The target is the membrane-bound lysozyme inhibitor of c-type lysozyme from Hyphomicrobiales.

Target sequence: MSLRASCLAFSLAAITLAPAPAFAEDDLPFLGRWDCEVAEFTFTPDTYNNGSDDLPILEIQEGTDGSYTLFFDDDYAITLSGFTGDTMGWYSLASGDAFNCTRLSE

Starting minibinder: QRFRRYREAGAFPYYYEGDAAIFFGYAVRRLREEFGLPERDYDAVFEALGRFLAERLADRPPPRRFAAYAALFEEFIERLRAQ

Predicted structure:
Amino acid sequence: MSLRASCLAFSLAAITLAPAPAFAEDDLPFLGRWDCEVAEFTFTPDTYNNGSDDLPILEIQEGTDGSYTLFFDDDYAITLSGFTGDTMGWYSLASGDAFNCTRLSE
Amino acid sequence: QRFRRYREAGAFPYYYEGDAAIFFGYAVRRLREEFGLPERDYDAVFEALGRFLAERLADRPPPRRFAAYAALFEEFIERLRAQ
């Protein structure tokens, strides 16, 4: 983590070097570790670990209802929704699977 | 690499790699819990899983949902335990 910038960042990968944005990354409610029934999912601002692999997050779209759709390679996408601070819903747009997730401490 | 080979052998008949990878992680955990399965035995076990699923699914389309595959996988676990 290097120099801080408080601004709306345009998505050029070259701008990486601070805890940067006051934008969605600093306020993303899905960050951290989650027990999602069948797997532990872990989210950072740029990576989703699905219990098996790290998947780079290529795009994040916030819905008007406060949900987040995360896009990955090969047109794979998931939606995270229903945030209560300690719970959320996970949904695969590809399979239609849905899991209830509870935030794990530390 | 290894996961992708197992998909080609039929062990994870999901259409999208991201969903199939979740099931692979689940399957690995269950095999470790039930049998203490070392990584060197994965090729044989997941090849056998692929054949088991081909038999159970026959000419039907594979189910979309995780729960359906998990149920089949637990039957497979029971088959392994009976050996």

All structures here are computed rather than measured, so every effect on binding is a prediction.

What happens when the binder's helix 2 takes the mutations I22V/R29F?

Result: The variant ranks worse, and the starting design remains the current lead. Binder Ile22 sat against target Phe41, Asn50 and Trp90, while binder Arg29 hydrogen-bonded to the backbone of target Val38. Valine offers less nonpolar surface, and phenylalanine cannot make that bond. Either could matter, but the variant cannot be placed reliably on the target.

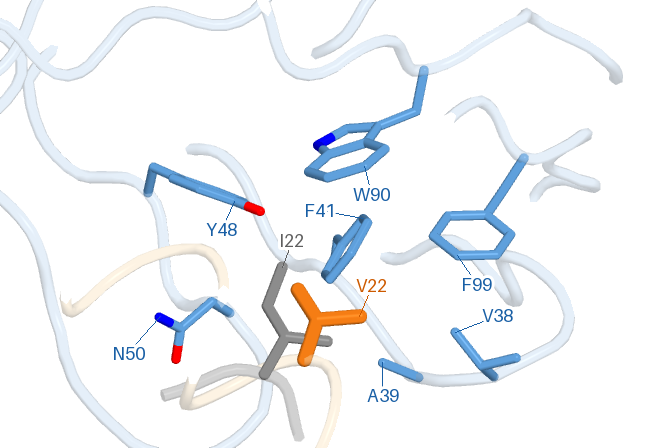
I22V near target Phe41, Asn50 and Trp90, with the old side chain in gray, the new one in orange and target residues in blue. Here and below, any dashes link polar atoms that lie close in one sampled model; only those that persist from model to model count as bonds in the text.

How does F76L, in helix 4, affect the design?

Result: Computed binding goes up, and this variant becomes the current lead. Neither phenylalanine nor leucine at binder position 76 keeps in contact with the target. Binder Ala21 even loses its backbone hydrogen bond to target Ser52, and binder Arg64 no longer rests on target Ser95. The contacts do not explain the gain, though leucine may suit the binder's own fold better.

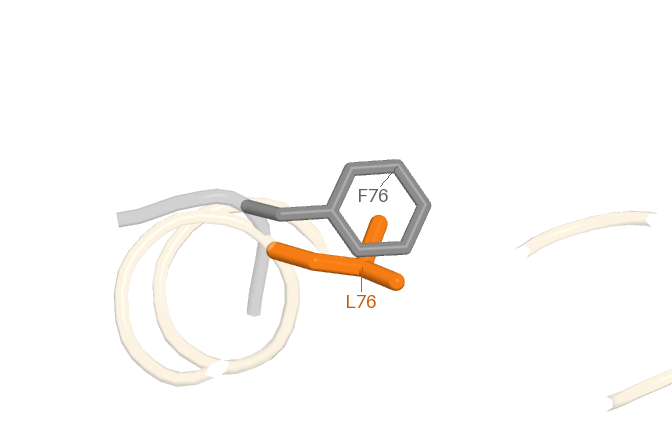
F76L, with no target residue close enough to be drawn.

What about E17P/D19E/G25A/Y42L, spread over helices 2 and 3?

Result: The modelled interaction gets much stronger, and all four mutations are carried forward. Binder Glu17 lay near the like charges of target Asp53 and Asp74; proline removes that charge and makes no lasting contact. Binder Glu19 retains the aspartate's hydrogen bonds to target Tyr76, Ser92 and Ser95, although it comes near the negative Asp97. Binder Ala25 rests on target Gly51, which glycine only grazed, and position 42 stays off the interface.

Binder Ala21 and Arg64 regain their contacts, while binder Gly18 and Arg29 lose hydrogen bonds to target Asn50 and Val38. Less repulsion and a closer fit are plausible causes, but no single mutation can be credited.

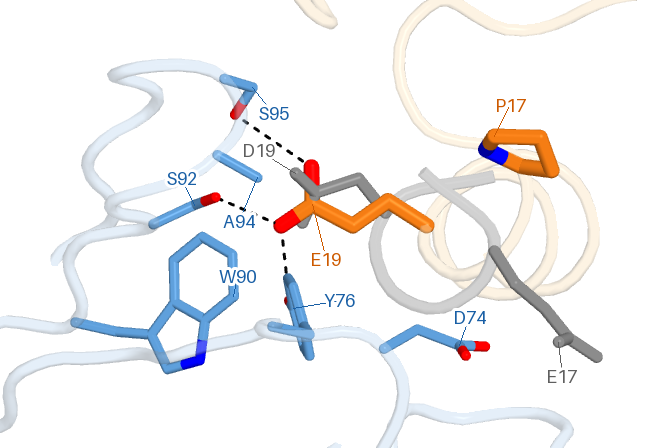
D19E and E17P near target Asp74, Tyr76, Ser92 and Ser95.

How does the design respond to A21E/Y26Q in helix 2?

Result: It ranks far worse, and no dependable complex emerges. Binder Ala21 lay against target Asp53, with its backbone bonded to Ser52, so glutamate would bring bulk and negative charge beside an acid. Glutamine also replaces the ring of binder Tyr26, which covered target Val38. Either change could be responsible.

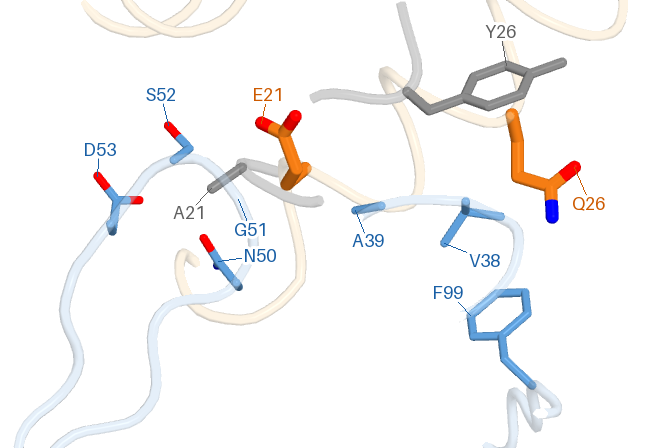
A21E and Y26Q near target Val38, Ser52 and Asp53.

What does D41R do in helix 3?

Result: This charge reversal is expected to hurt and is dropped. Binder position 41 has no persistent target contact before or after. Elsewhere, binder Phe3 leaves target Asp53 and binder Tyr16 leaves target Tyr76, while binder Ala25 gains a backbone hydrogen bond to target Ser52. The effect seems indirect, and its cause is unclear.

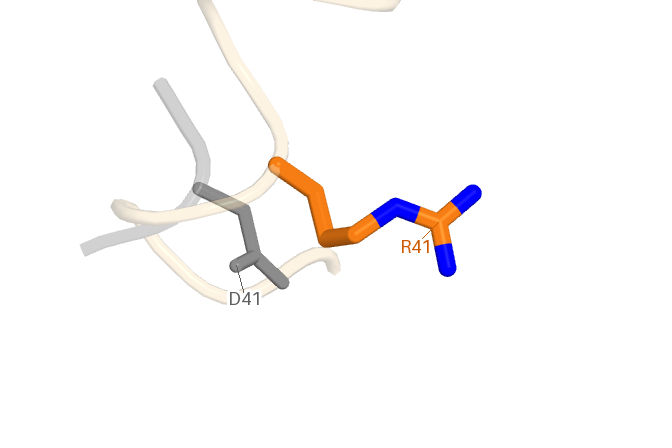
D41R, with no target residue near enough to show.

Where does Q1K/Y16R/Y26D/R29Y, in the loops and helix 2, take the design?

Result: Computed binding goes down sharply, and the binder shifts on the target. Binder Tyr16 had touched target Tyr76 and Ala94 and bonded to the Asp74 backbone. Arg16 instead lies against target Leu55 and Tyr76, with a salt bridge and a hydrogen bond to Asp73. Binder Asp26 and Tyr29 give up their predecessors' contacts with target Val38 and Glu37, and Lys1 loses the glutamine's faint touch on target residues 52 to 54.

Binder Tyr14 and Tyr15 reach target Ser95 and Asp97, but binder Glu19 loses its bonds to target Ser92 and Ser95. The new contacts apparently do not make up for the old ones.

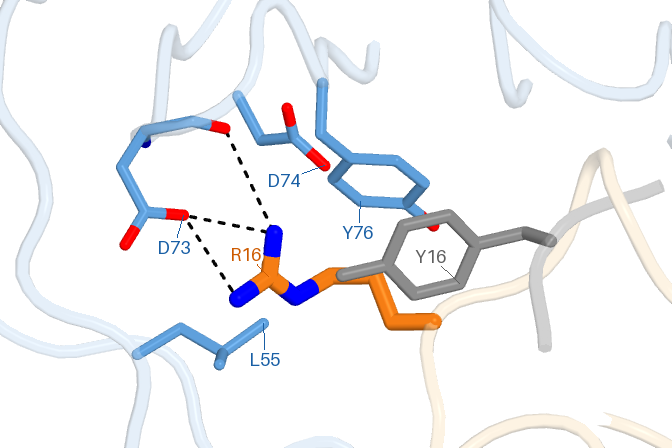
Y16R near target Leu55, Asp73, Asp74 and Tyr76, with the old binder laid onto the new pose.

What follows from I22S alone?

Result: The modelled interaction becomes much weaker, leaving the binder's placement uncertain. Small, polar serine cannot cover target Phe41, Asn50 and Trp90 as isoleucine did. With nothing else changed, this suggests that nonpolar bulk at binder position 22 helps anchor the complex.

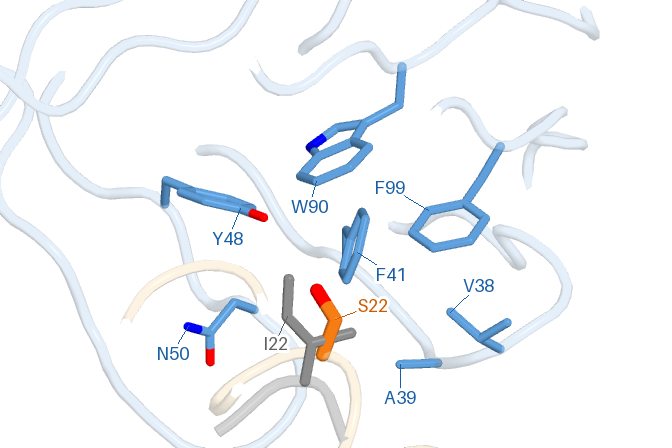
I22S near target Phe41, Asn50 and Trp90, with the variant laid onto the earlier design's pose.

How does F3Y/F46L, in helices 1 and 3, compare?

Result: It ranks better and becomes the current lead. Binder Phe3 touched target Asp53, and Tyr3 extends that contact to Ser52. A hydroxyl-bearing ring may suit this polar loop, but the gain could also come from binder Leu46, which stays off the target as phenylalanine did. Binder Ala25 gains a backbone hydrogen bond to target Ser52, while binder Ala21 loses touch with target Asp53 and binder Arg29 releases the backbone of target Glu37.

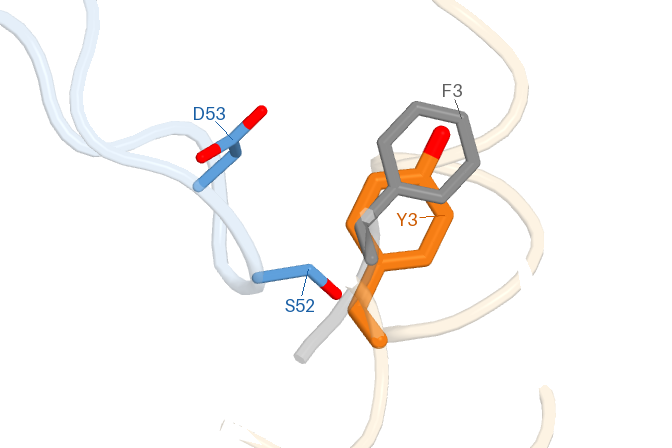
F3Y beside target Ser52 and Asp53.

What is the effect of R29M in helix 2?

Result: Computed binding drops steeply, and the model finds no reliable arrangement. In the current lead, binder Arg29 forms a salt bridge with target Asp35. Methionine is also long and flexible but uncharged, which suggests that arginine's charged, hydrogen-bonding tip is what matters here.

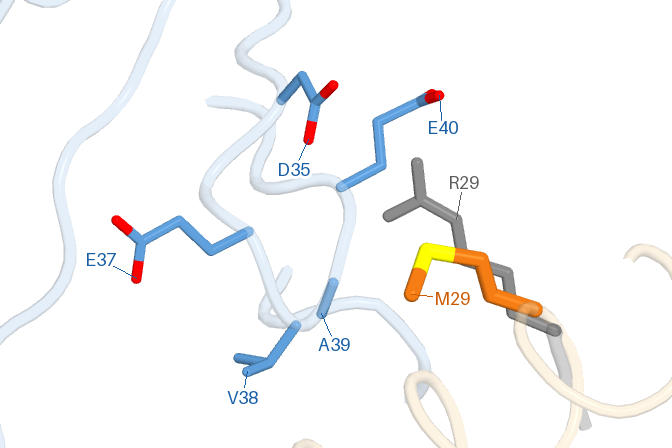
R29M near target Asp35, Glu37 and Val38.

What happens with I22K/Y26F/R65K/F66D, spanning helix 2, a loop and helix 4?

Result: The variant ranks far worse, with no trustworthy binding geometry. Binder Lys22 would put a charge against target Phe41 and Trp90, and Phe26 removes the hydroxyl from the ring beside target Val38. Lys65 replaces a binder arginine that bonded to the backbone of target Ser95 and lay along Gly96 and Asp97. Asp66 replaces a binder ring that covered target Val38 and Phe99. Charges on nonpolar surfaces are the likeliest problem, so the milder mutations cannot be judged.

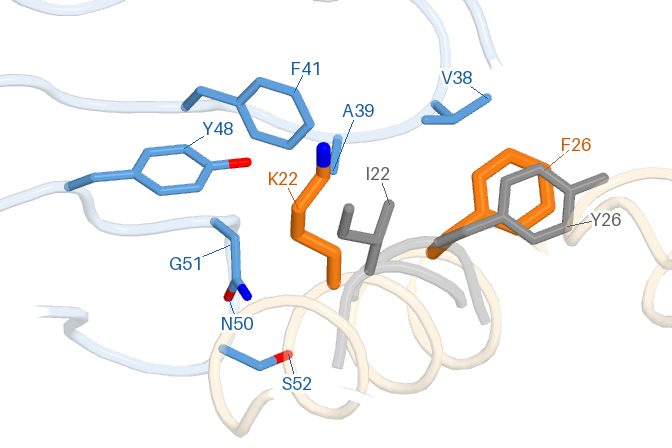
I22K and Y26F near target Val38, Phe41 and Asn50, with the variant laid onto the earlier design's pose.

How does F24T/F66N, in helices 2 and 4, fare?

Result: The pair is expected to hurt badly, and the model cannot settle on a complex. Binder Phe24 only brushed target Ser52, whereas binder Phe66 covered target Val38 and Phe99 and bonded through its backbone to Asp97. Polar asparagine probably covers that patch poorly, though threonine at 24 might also disturb the binder's fold.

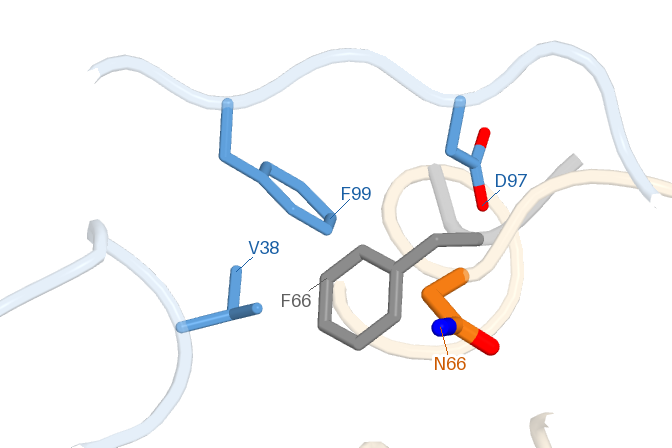
F66N near target Val38, Asp97 and Phe99.

What comes of Y14F/P17R, in a loop and at the start of helix 2?

Result: The modelled interaction gets weaker, so the current lead stands. Binder position 14 stays clear of the target. Binder Arg17 makes a salt bridge with target Asp74 that proline lacked, and binder Gly18 bonds to target Asn50, but binder Arg64 loses its hold on target Ser95. That loss, or the removal of proline's rigidity, may outweigh the new charge pair.

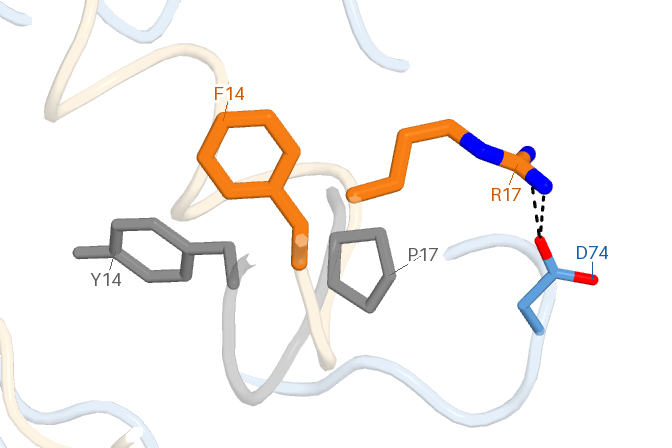
P17R and Y14F, shown with target Asp74.

What does A21V/I22L/R29Y/F66G do across helices 2 and 4?

Result: Computed binding falls a long way, and the binder has no well-defined position. Binder Val21 adds bulk beside target Ser52, and Leu22 changes the shape offered to target Phe41 and Trp90. Binder Tyr29 cannot form the salt bridge with target Asp35, and Gly66 has no side chain to cover target Val38 and Phe99. Their separate effects cannot be told apart.

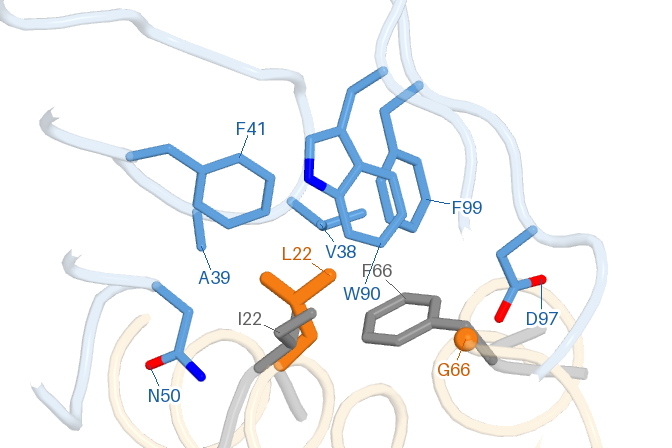
I22L and F66G near target Val38, Phe41, Trp90 and Phe99, with the variant laid onto the earlier design's pose.

How does A25K, in helix 2, change things?

Result: It ranks far worse. Binder Lys25 still touches target Gly51, but the backbone hydrogen bond that Ala25 made to target Ser52 is gone. The helix probably approaches this loop too closely to accommodate a long side chain.

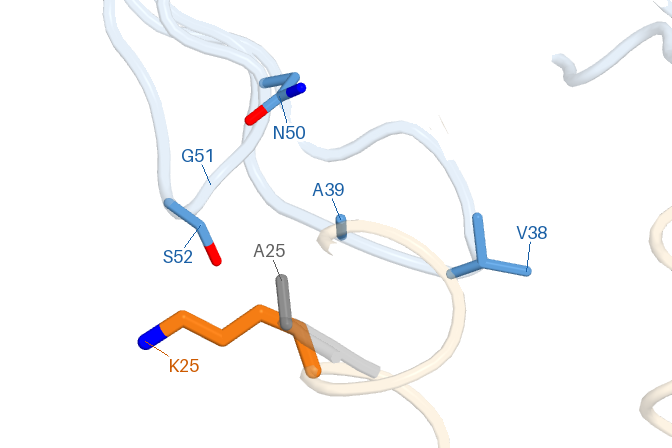
A25K near target Gly51 and Ser52.

What about E19F/I22F/R29I/R65Q, in helix 2 and a loop?

Result: The modelled interaction is much weaker, and no convincing complex forms. Binder Phe19 cannot reproduce glutamate's hydrogen bonds to target Tyr76, Ser92 and Ser95, and Phe22 may crowd target Phe41 and Trp90. Binder Ile29 has no charge to offer target Asp35, while Gln65 shortens the side chain that lay along target Gly96 and Asp97. Any of these could contribute.

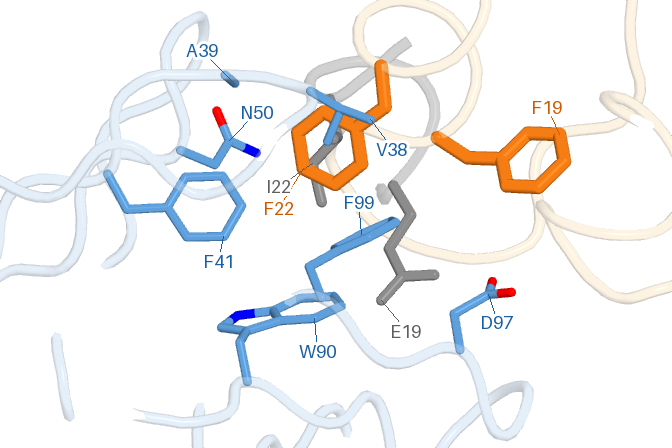
I22F and E19F near target Phe41, Asn50, Trp90 and Asp97.

How does the design take Y16F/E19R, in a loop and helix 2?

Result: Computed binding goes down by a wide margin. Binder Phe16 loses the tyrosine's contacts with target Tyr76 and Ala94. Binder Arg19 only skims target Ala94 and Ser95, without glutamate's hydrogen bonds, and binder Arg64 loses its bond to the target Ser95 backbone. The target's clustered hydroxyls seem to favor a carboxylate despite nearby Asp97, although Y16F may share the blame.

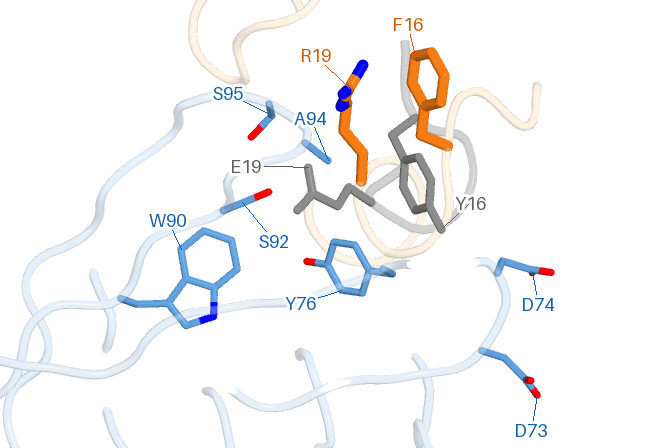
E19R and Y16F near target Tyr76, Ser92, Ala94 and Ser95.

What is the outcome of A11V/A25H, in a loop and helix 2?

Result: The variant ranks far worse. Binder position 11 remains away from the target. Binder His25 touches target Gly51 and bonds to its backbone, but alanine's bond to Ser52 disappears. Binder Ala21, Ile22 and Arg64 also lose contacts with target Ser52, Asn50 and Ser95, respectively. As with lysine, extra bulk at 25 probably disturbs the fit, though A11V is not tested separately.

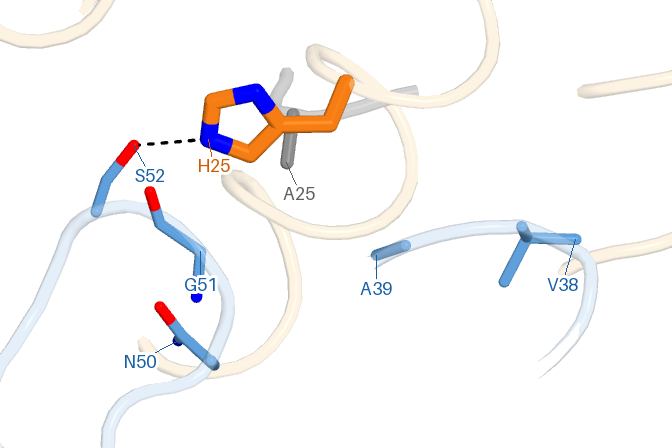
A25H near target Asn50, Gly51 and Ser52.

The best design overall carries F3Y/E17P/D19E/G25A/Y42L/F46L/F76L. It ranks far better than the start, and its interface is predicted with confidence.

Final sequence: QRYRRYREAGAFPYYYPGEAAIFFAYAVRRLREEFGLPERDLDAVLEALGRFLAERLADRPPPRRFAAYAALFEELIERLRAQ

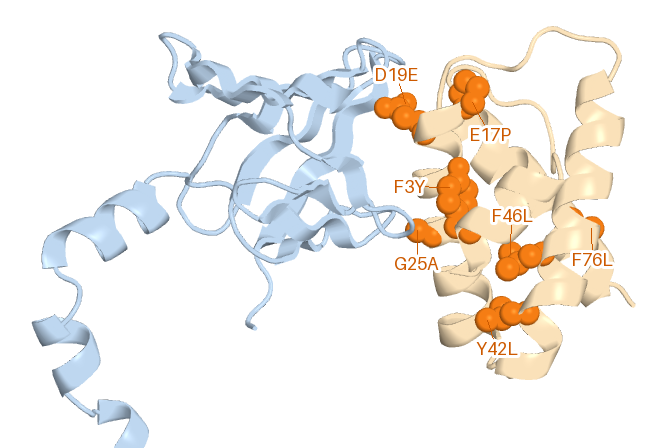
The whole final complex, with the target in pale blue, the binder in pale orange and the side chains that differ from the start as orange spheres.

For this target, the predictions favor isoleucine at binder position 22 against target Phe41 and Trp90, and arginine at 29 near target Asp35. They also favor a small residue at 25, beside target Gly51 and Ser52. Single mutations support each of these preferences.

Evidence from combined mutations favors alanine at binder position 21 and an acid at 19 to accept hydrogen bonds from target Tyr76, Ser92 and Ser95. It also supports aromatic binder residues: Tyr26 and Phe66 over target Val38, with Phe66 reaching Phe99, Tyr16 against Tyr76 and Ala94, and Tyr3 beside Ser52 and Asp53. Binder Arg7 pairs with target Asp53, and binder Arg64 and Arg65 hold the target Ser95 backbone, though none of these arginines is tested alone.

The predictions argue against polar replacements on the nonpolar patches, bulk beside the target's Gly51 loop, and new salt bridges that come at the cost of established contacts. Positions off the interface deserve attention too, since leucine at binder position 76 raises computed binding without a direct contact.